Engineer: The target is an ABM domain-containing protein from Gammaproteobacteria: MGKITLSGFIDVPEHELNQVKKALVTHIELTQREVGCLVFEVTQCNTRPTRFDVYEEFVDKAAFEAHQQRVKVSDWGRVTVNVKRSYQIVEKV

The starting nanobody, numbered sequentially along its chain, is: QLQLVESGGGLVQAGGSMRLSCAASRNFPFGYMGWHRQAPGKQRELVAKILLGEIDYADSVKGRFTISRDNTKNTVYLQMNSLKVEDTAVYYCAAMPQGLFKFYWGQGTQVTVSS

A model of the two together, with the target as the first chain:
């Protein structure tokens, strides 16, 4: 029943930066329209342009899992195959 | 904060034309600007966007709608030709300044196409 939070960052290969930034715009648009998405924030690091800080909240585990399934088959998923992710996922009861 | 103000909506007969404008409160020449629309009882959908000089349209409006951008006026336009009743919706301007990755939305402007 609890809200899911995801926080952390991604590291994008320098030569893929433009491609990833373009895909990110669409990814944010689609994620923010998902039922149960409460927060979806991505911020490019000012001093490390290849790093993006990520913060997400979903109303429950079902909403978060639906998001993950959509991402798996999305253009974002394909474009980001070489992106390194460092996330912490917490369920609040 | 970024503010977006749409204008140009109203009532038009099917087959007619209409031009929407969206003025942004500051300049961001390389960021996202686009138009979305929401018909009653339906989800908001993308109509057209400009990102990094590339323009994309929804299939349902290709060949009829044209998006353009005037960076000297911080304004994006949507020229809508050959309008159909199914184009009736509230049209929202959307923007994402370069480097921020946060969408800002206007208040919307109503477009009504009568038969």
């Amino acid at each position: 029943m609890g809200k899911i939070t995801l926080s952390g960052f991604i590291d994008v290969p320098e030569h893929e930066l433009n491609q990833v930034k373009k895909a990110l715009v669409t990814h944010i648009e689609l994620t923010q329209r998902e039922v149960g998405c409460l927060v979806f924030e991505v911020t490019q690091c000012n001093t490390r342009p290849t790093r993006f800080d990520v913060y997400e909240e979903f109303v429950d585990k079902a909403a978060f899992e639906a998001h993950q399934q959509r991402v798996k088959v999305s253009d974002w998923g394909r474009v980001t195959v070489n992106v390194k992710r460092s996330y912490q996922i917490v369920e609040k009861v | 904060q970024l503010q977006l103000v749409e204008s140009g909506g109203g009532l038009v007969q099917a087959g007619g034309s209409m031009r929407l404008s969206c003025a942004a409160s500051r300049n961001f020449p390389f960021g996202y600007m686009g138009w979305h629309r929401q018909a009653p009882g339906k989800q908001r959908e993308l109509v057209a966007k400009i990102l990094l000089g590339e323009i994309d349209y929804a299939d349902s409006v290709k060949g009829r709608f044209t998006i353009s951008r005037d960076n000297t006026k911080n304004t994006v336009y949507l020229q809508m030709n050959s309008l159909k009743v199914e184009d009736t919706a509230v049209y929202y301007c959307a923007a994402m300044p370069q480097g921020l990755f946060k969408f800002y939305w206007g208040q919307g402007t109503q477009v009504t196409v009568s038969s």

Analyst: All structures and changes in binding here are predictions, not measurements.

Engineer: Is there any binding penalty from F101→Q in the binder's CDR3?

Analyst: Yes, a predicted penalty. F101 nestles among target K21, L24, V25 and I28 on the helix and V42 and F52 on the strands. With glutamine, the binder has no reliable placement, probably because a polar amide suits this largely hydrophobic pocket poorly. The starting sequence remains the working design.

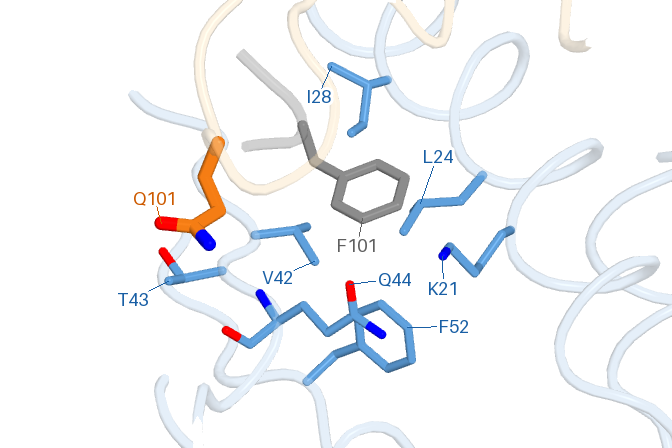
F101→Q overlaid on the earlier pose near target L24, I28, V42 and F52, with the old side chain gray, the new one orange and target residues blue. Throughout, dashed lines are the polar contacts of just the one model drawn; the description keeps to bonds found in a majority of the models.

Engineer: Does K49→S + F101→Y + F103→A retain, exceed or fall short of the working design's binding?

Analyst: It is predicted to fall short. In the working design, CDR2's K49 hydrogen-bonds to target T26, and CDR3's F103 rests against target I28 and E29. Shortening both may sacrifice these contacts, while tyrosine brings a hydroxyl to the pocket. The variant's pose is uncertain, and no single mutation can be blamed.

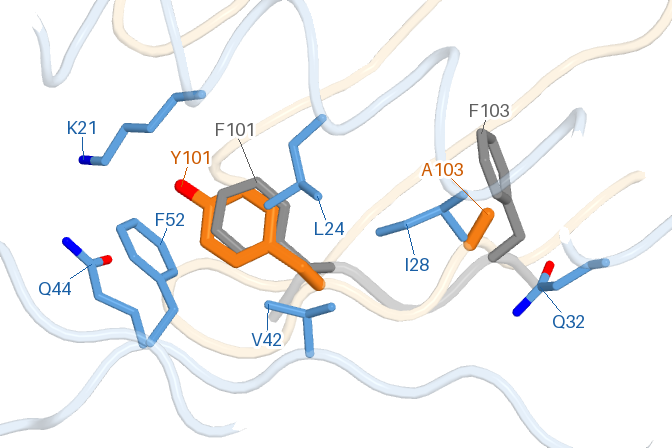
F101→Y and F103→A, with target L24, I28, Q32, V42 and F52.

Engineer: Consider L100→N in CDR3. Does it raise, lower or preserve binding?

Analyst: It roughly preserves predicted binding. L100 only grazes target V42, so its hydrophobic bulk seems to contribute little, though the asparagine variant cannot be placed with confidence. The working design keeps leucine.

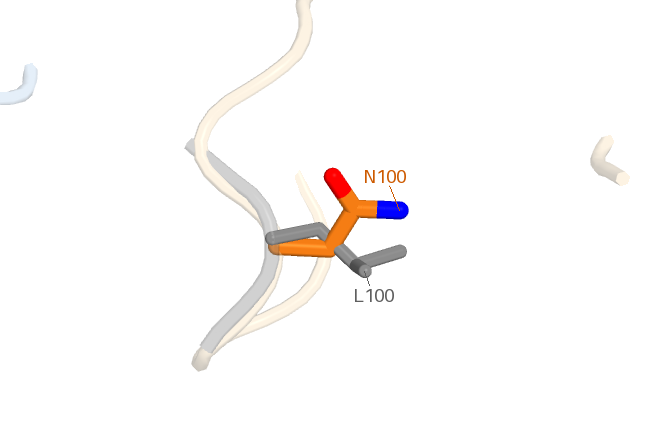
L100→N, with no target residue close enough to draw.

Engineer: If Y32→T + E54→Y + F103→N were made, would the binder lose grip?

Analyst: Yes, its grip is expected to loosen. CDR1's Y32 leans on target V25, CDR2's E54 forms a salt bridge with target K22, and F103 covers target I28 and E29. Removing two rings and a complementary charge plausibly weakens the hold along the helix, but no dependable pose shows which loss matters.

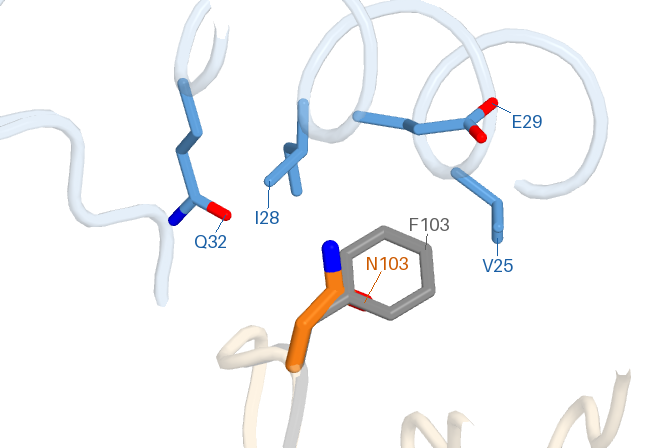
F103→N overlaid on the earlier pose, beside target V25, I28, E29 and Q32.

Engineer: Any penalty from P29→G in CDR1?

Analyst: None; it's a predicted bonus, and this becomes the working design. Neither residue touches the target steadily. Elsewhere, backbone hydrogen bonds appear from binder G99 to target Q44 and from binder F101 to target V42, while binder H36 and M96 lose contact with target E29 and I28, respectively. Glycine's flexibility may let the loops resettle in this sequence, an indirect effect.

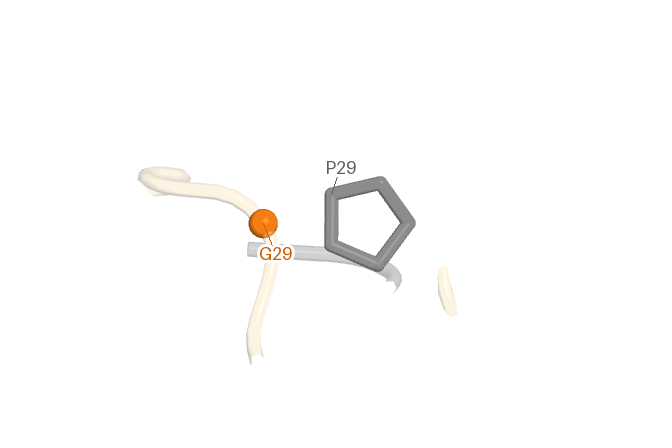
P29→G, with the old binder overlaid on the new pose and no target residue near enough to draw.

Engineer: Does F28→V + Q98→S + L100→P match, exceed or fall short of that design?

Analyst: It falls far short in predicted binding, with no settled pose. Binder F28 and Q98 have no lasting target contacts, and L100 only brushes target V42 and T43. Proline might distort the CDR3 backbone between its two new hydrogen bonds, but this step does not isolate it.

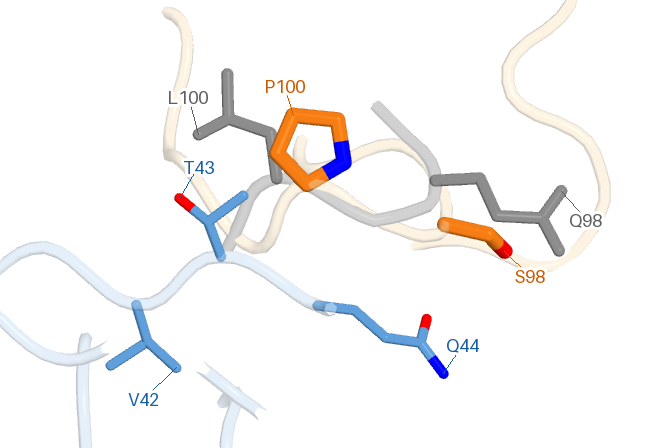
L100→P and Q98→S, with target V42, T43 and Q44.

Engineer: Consider F101→I. Does binding rise, fall or hold?

Analyst: Predicted binding falls sharply. F101 fills the pocket lined by target K21, L24, I28, V42 and F52, and its backbone bonds to V42. The isoleucine variant finds no convincing position. Hydrophobicity alone appears insufficient, since a short, branched side chain lacks the ring's reach and flat shape.

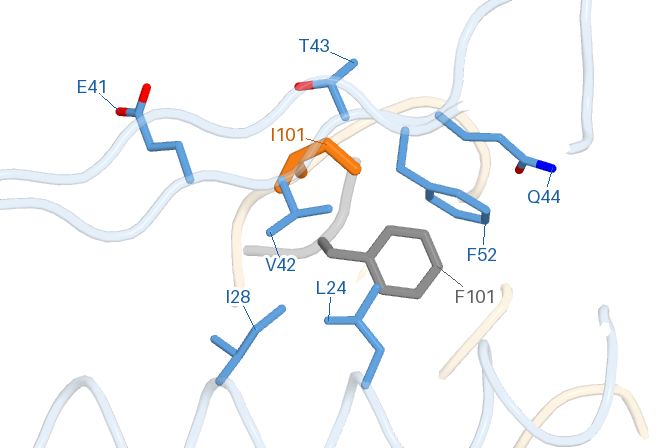
F101→I overlaid on the earlier pose, among target L24, I28, V42 and F52.

Engineer: Would L51→F + F101→L + F103→I loosen the binder's grip?

Analyst: Yes, the modelled grip loosens greatly, and the pose is unresolved. CDR2's L51 ordinarily lies against target K22 and V25, and F103 against target V25 and E29. A ring at 51 could crowd the helix, while smaller side chains at 101 and 103 could leave gaps. Their effects cannot be separated here.

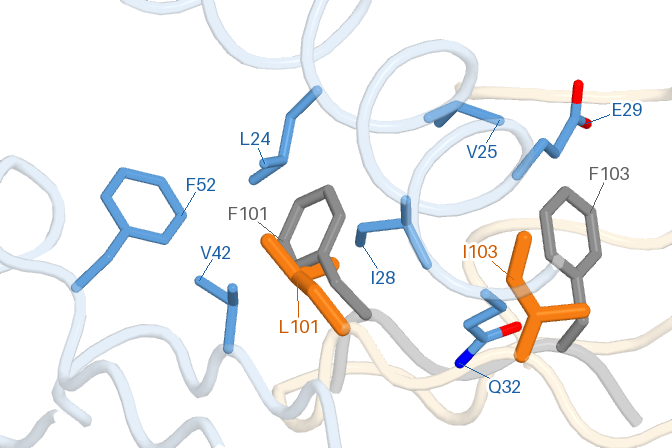
F101→L and F103→I, with target L24, V25, I28, E29 and F52.

Engineer: Is there a cost to L51→I + M96→Y + F101→G?

Analyst: Yes, a large predicted cost. Binder L51 and CDR3's M96 both touch target V25, and the mutations change the branching of one and enlarge the other. Glycine leaves no side chain for the pocket. That could be damaging enough, though the variant offers no trustworthy pose to confirm it.

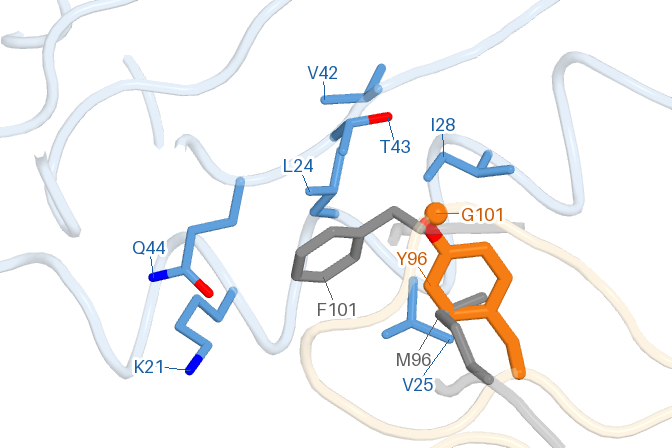
F101→G and M96→Y, with target K21, L24, V25, I28 and V42.

Engineer: Does F101→N retain, exceed or fall short of the working design's binding?

Analyst: It falls far short in the prediction, and its placement is unclear. Asparagine is small and polar, so it probably cannot replace the ring's packing against target L24, I28, V42 and F52. This agrees with the glutamine result.

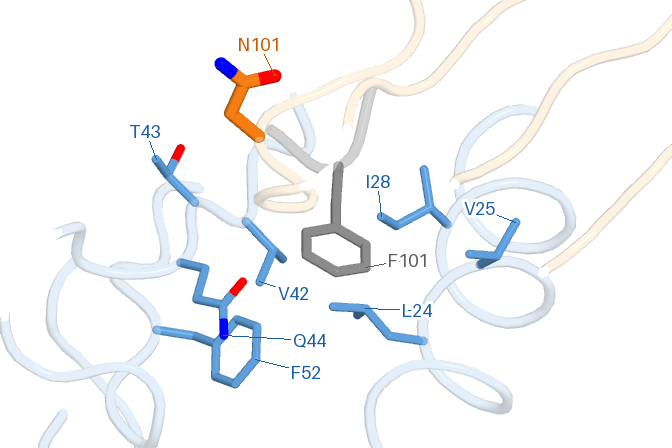
F101→N, with target L24, V25, I28, V42 and F52.

Engineer: Take L100→E. Does it raise, lower or preserve binding?

Analyst: It lowers computed binding. Leucine only skims target V42 and T43, and asparagine is tolerated in the starting design, so the added charge may be the trouble. Without a firm pose, that remains a guess.

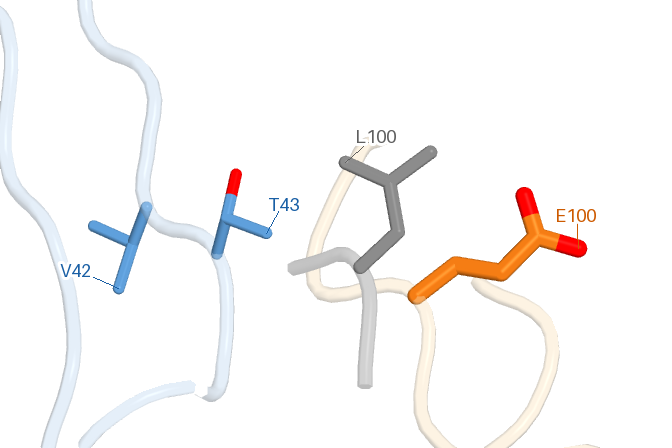
L100→E beside target V42 and T43.

Engineer: Would the binder lose grip with F28→V alone?

Analyst: Yes, its predicted grip loosens, leaving no clear pose. This CDR1 residue has no steady partner on the target, so contacts do not explain the loss. Its ring may support the loop's own shape.

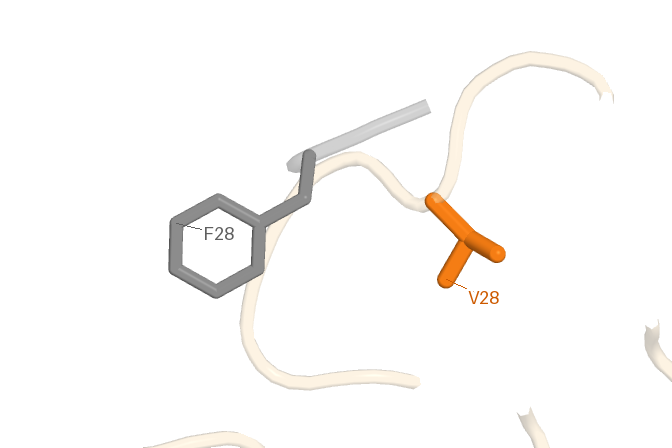
F28→V overlaid on the earlier pose, with no target residue close enough to draw.

Engineer: Any binding penalty from G99→K in CDR3?

Analyst: None; predicted binding improves, and K99 joins the working design. Glycine offers only a backbone hydrogen bond to target Q44. Lysine keeps that bond and also lays its side chain against Q44. The gain likely comes from this added packing, as no salt bridge appears.

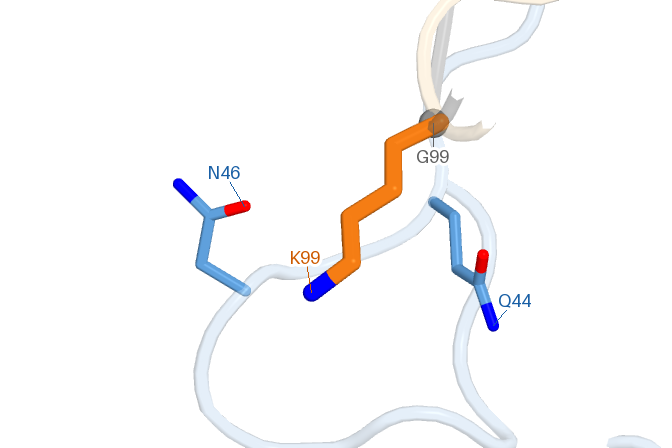
G99→K, with target Q44 and N46.

Engineer: Does L51→V match, beat or trail the new working design?

Analyst: It trails in predicted binding. Leucine reaches both target K22 and V25, whereas valine, one carbon shorter, reaches only V25. Binder K49 gains a salt bridge to target E29 and binder M96 picks up target I28, but these apparently do not compensate. Leucine stays.

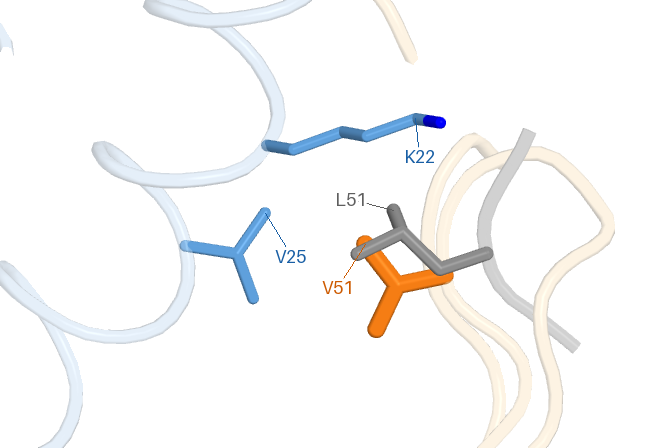
L51→V beside target K22 and V25.

Engineer: Consider Q98→F + K99→A + L100→N. Does binding rise, fall or hold?

Analyst: Modelled binding falls steeply. F98 packs against target K21, which glutamine only grazes, and position 100 stays peripheral. However, A99 loses the backbone bond and most of the contact with target Q44. Binder F101 also loses its bond and packing with target V42, and F103 leaves target I28. Together, the mutations seem to peel CDR3 off the strand.

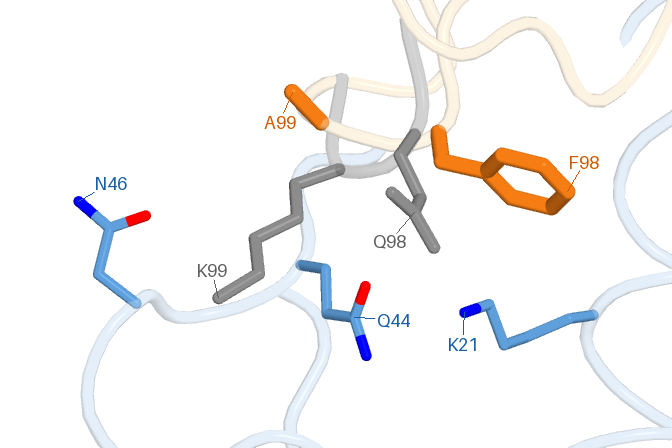
K99→A and Q98→F, with target K21, Q44 and N46.

Engineer: If L52→I + Q98→A + F101→L were made, would the binder lose grip?

Analyst: Yes, a much looser grip is predicted, with no well-defined pose. Beforehand, CDR2's L52 rests on target K22, and Q98 lightly touches target K21 and Q44. Losing the F101 ring is a plausible cause given the single mutations there, but the other changes may contribute.

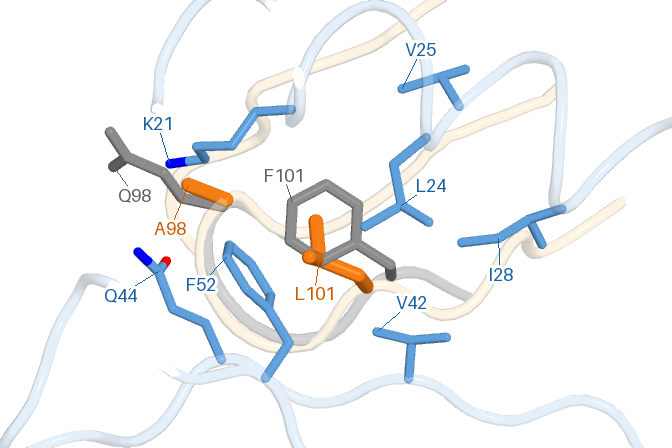
F101→L and Q98→A, with target K21, L24, I28, V42, Q44 and F52.

Engineer: Is there a penalty from G29→P + G31→E + Q98→F?

Analyst: None; it's a predicted gain, and all three are carried forward. In CDR1, E31 forms a salt bridge with target K21, where glycine has no stable contact. Neither P29 nor F98 touches the target steadily, while binder L52 gains target N18 and binder M96 gains target I28. The charge pair is an appealing explanation, but it is not isolated. Both CDR3 backbone bonds survive proline's return, so they do not require glycine at 29.

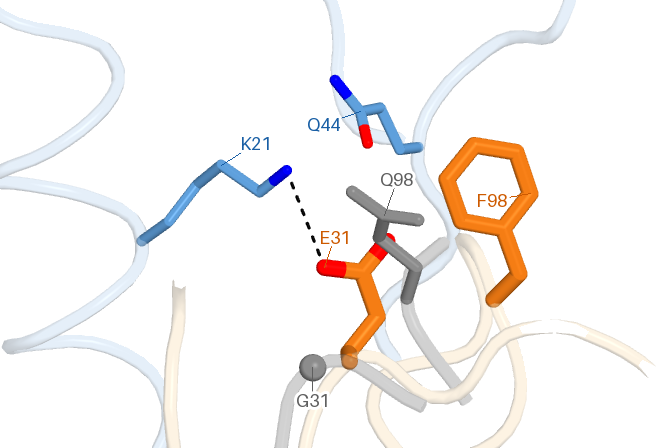
G31→E and Q98→F, with target K21 and Q44.

Engineer: Which design is best overall?

Analyst: This working design, which differs from the start by G31→E + Q98→F + G99→K. It has a confidently modelled interface and far better predicted binding: QLQLVESGGGLVQAGGSMRLSCAASRNFPFEYMGWHRQAPGKQRELVAKILLGEIDYADSVKGRFTISRDNTKNTVYLQMNSLKVEDTAVYYCAAMPFKLFKFYWGQGTQVTVSS

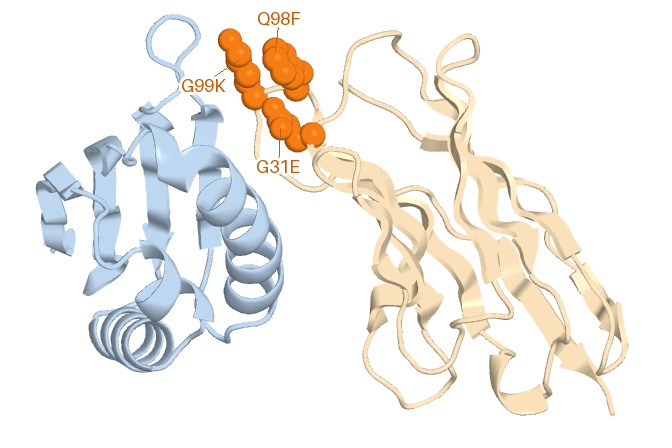
The whole final complex, with the target pale blue, the binder pale orange and side chains that differ from the start as orange spheres.

Engineer: What does this target want from a binder?

Analyst: The predictions favor phenylalanine at binder position 101, filling the pocket between helix and strands. They also favor CDR3 backbone bonds to target V42 and Q44, with a long side chain such as lysine at 99 lying against Q44.

Along the helix, they favor aromatic or hydrophobic side chains: binder Y32, L51 and M96 around target V25, L52 against target N18, K21 and K22, and F103 over target I28 and E29. Acidic residues at binder 31 and 54 complement target K21 and K22.

They argue against polar or aliphatic replacements at binder 101, shortening L51, glutamate at 100, and combinations that pull CDR3 from the strand. Binder F28 is also worth keeping, even though it makes no steady contact with the target.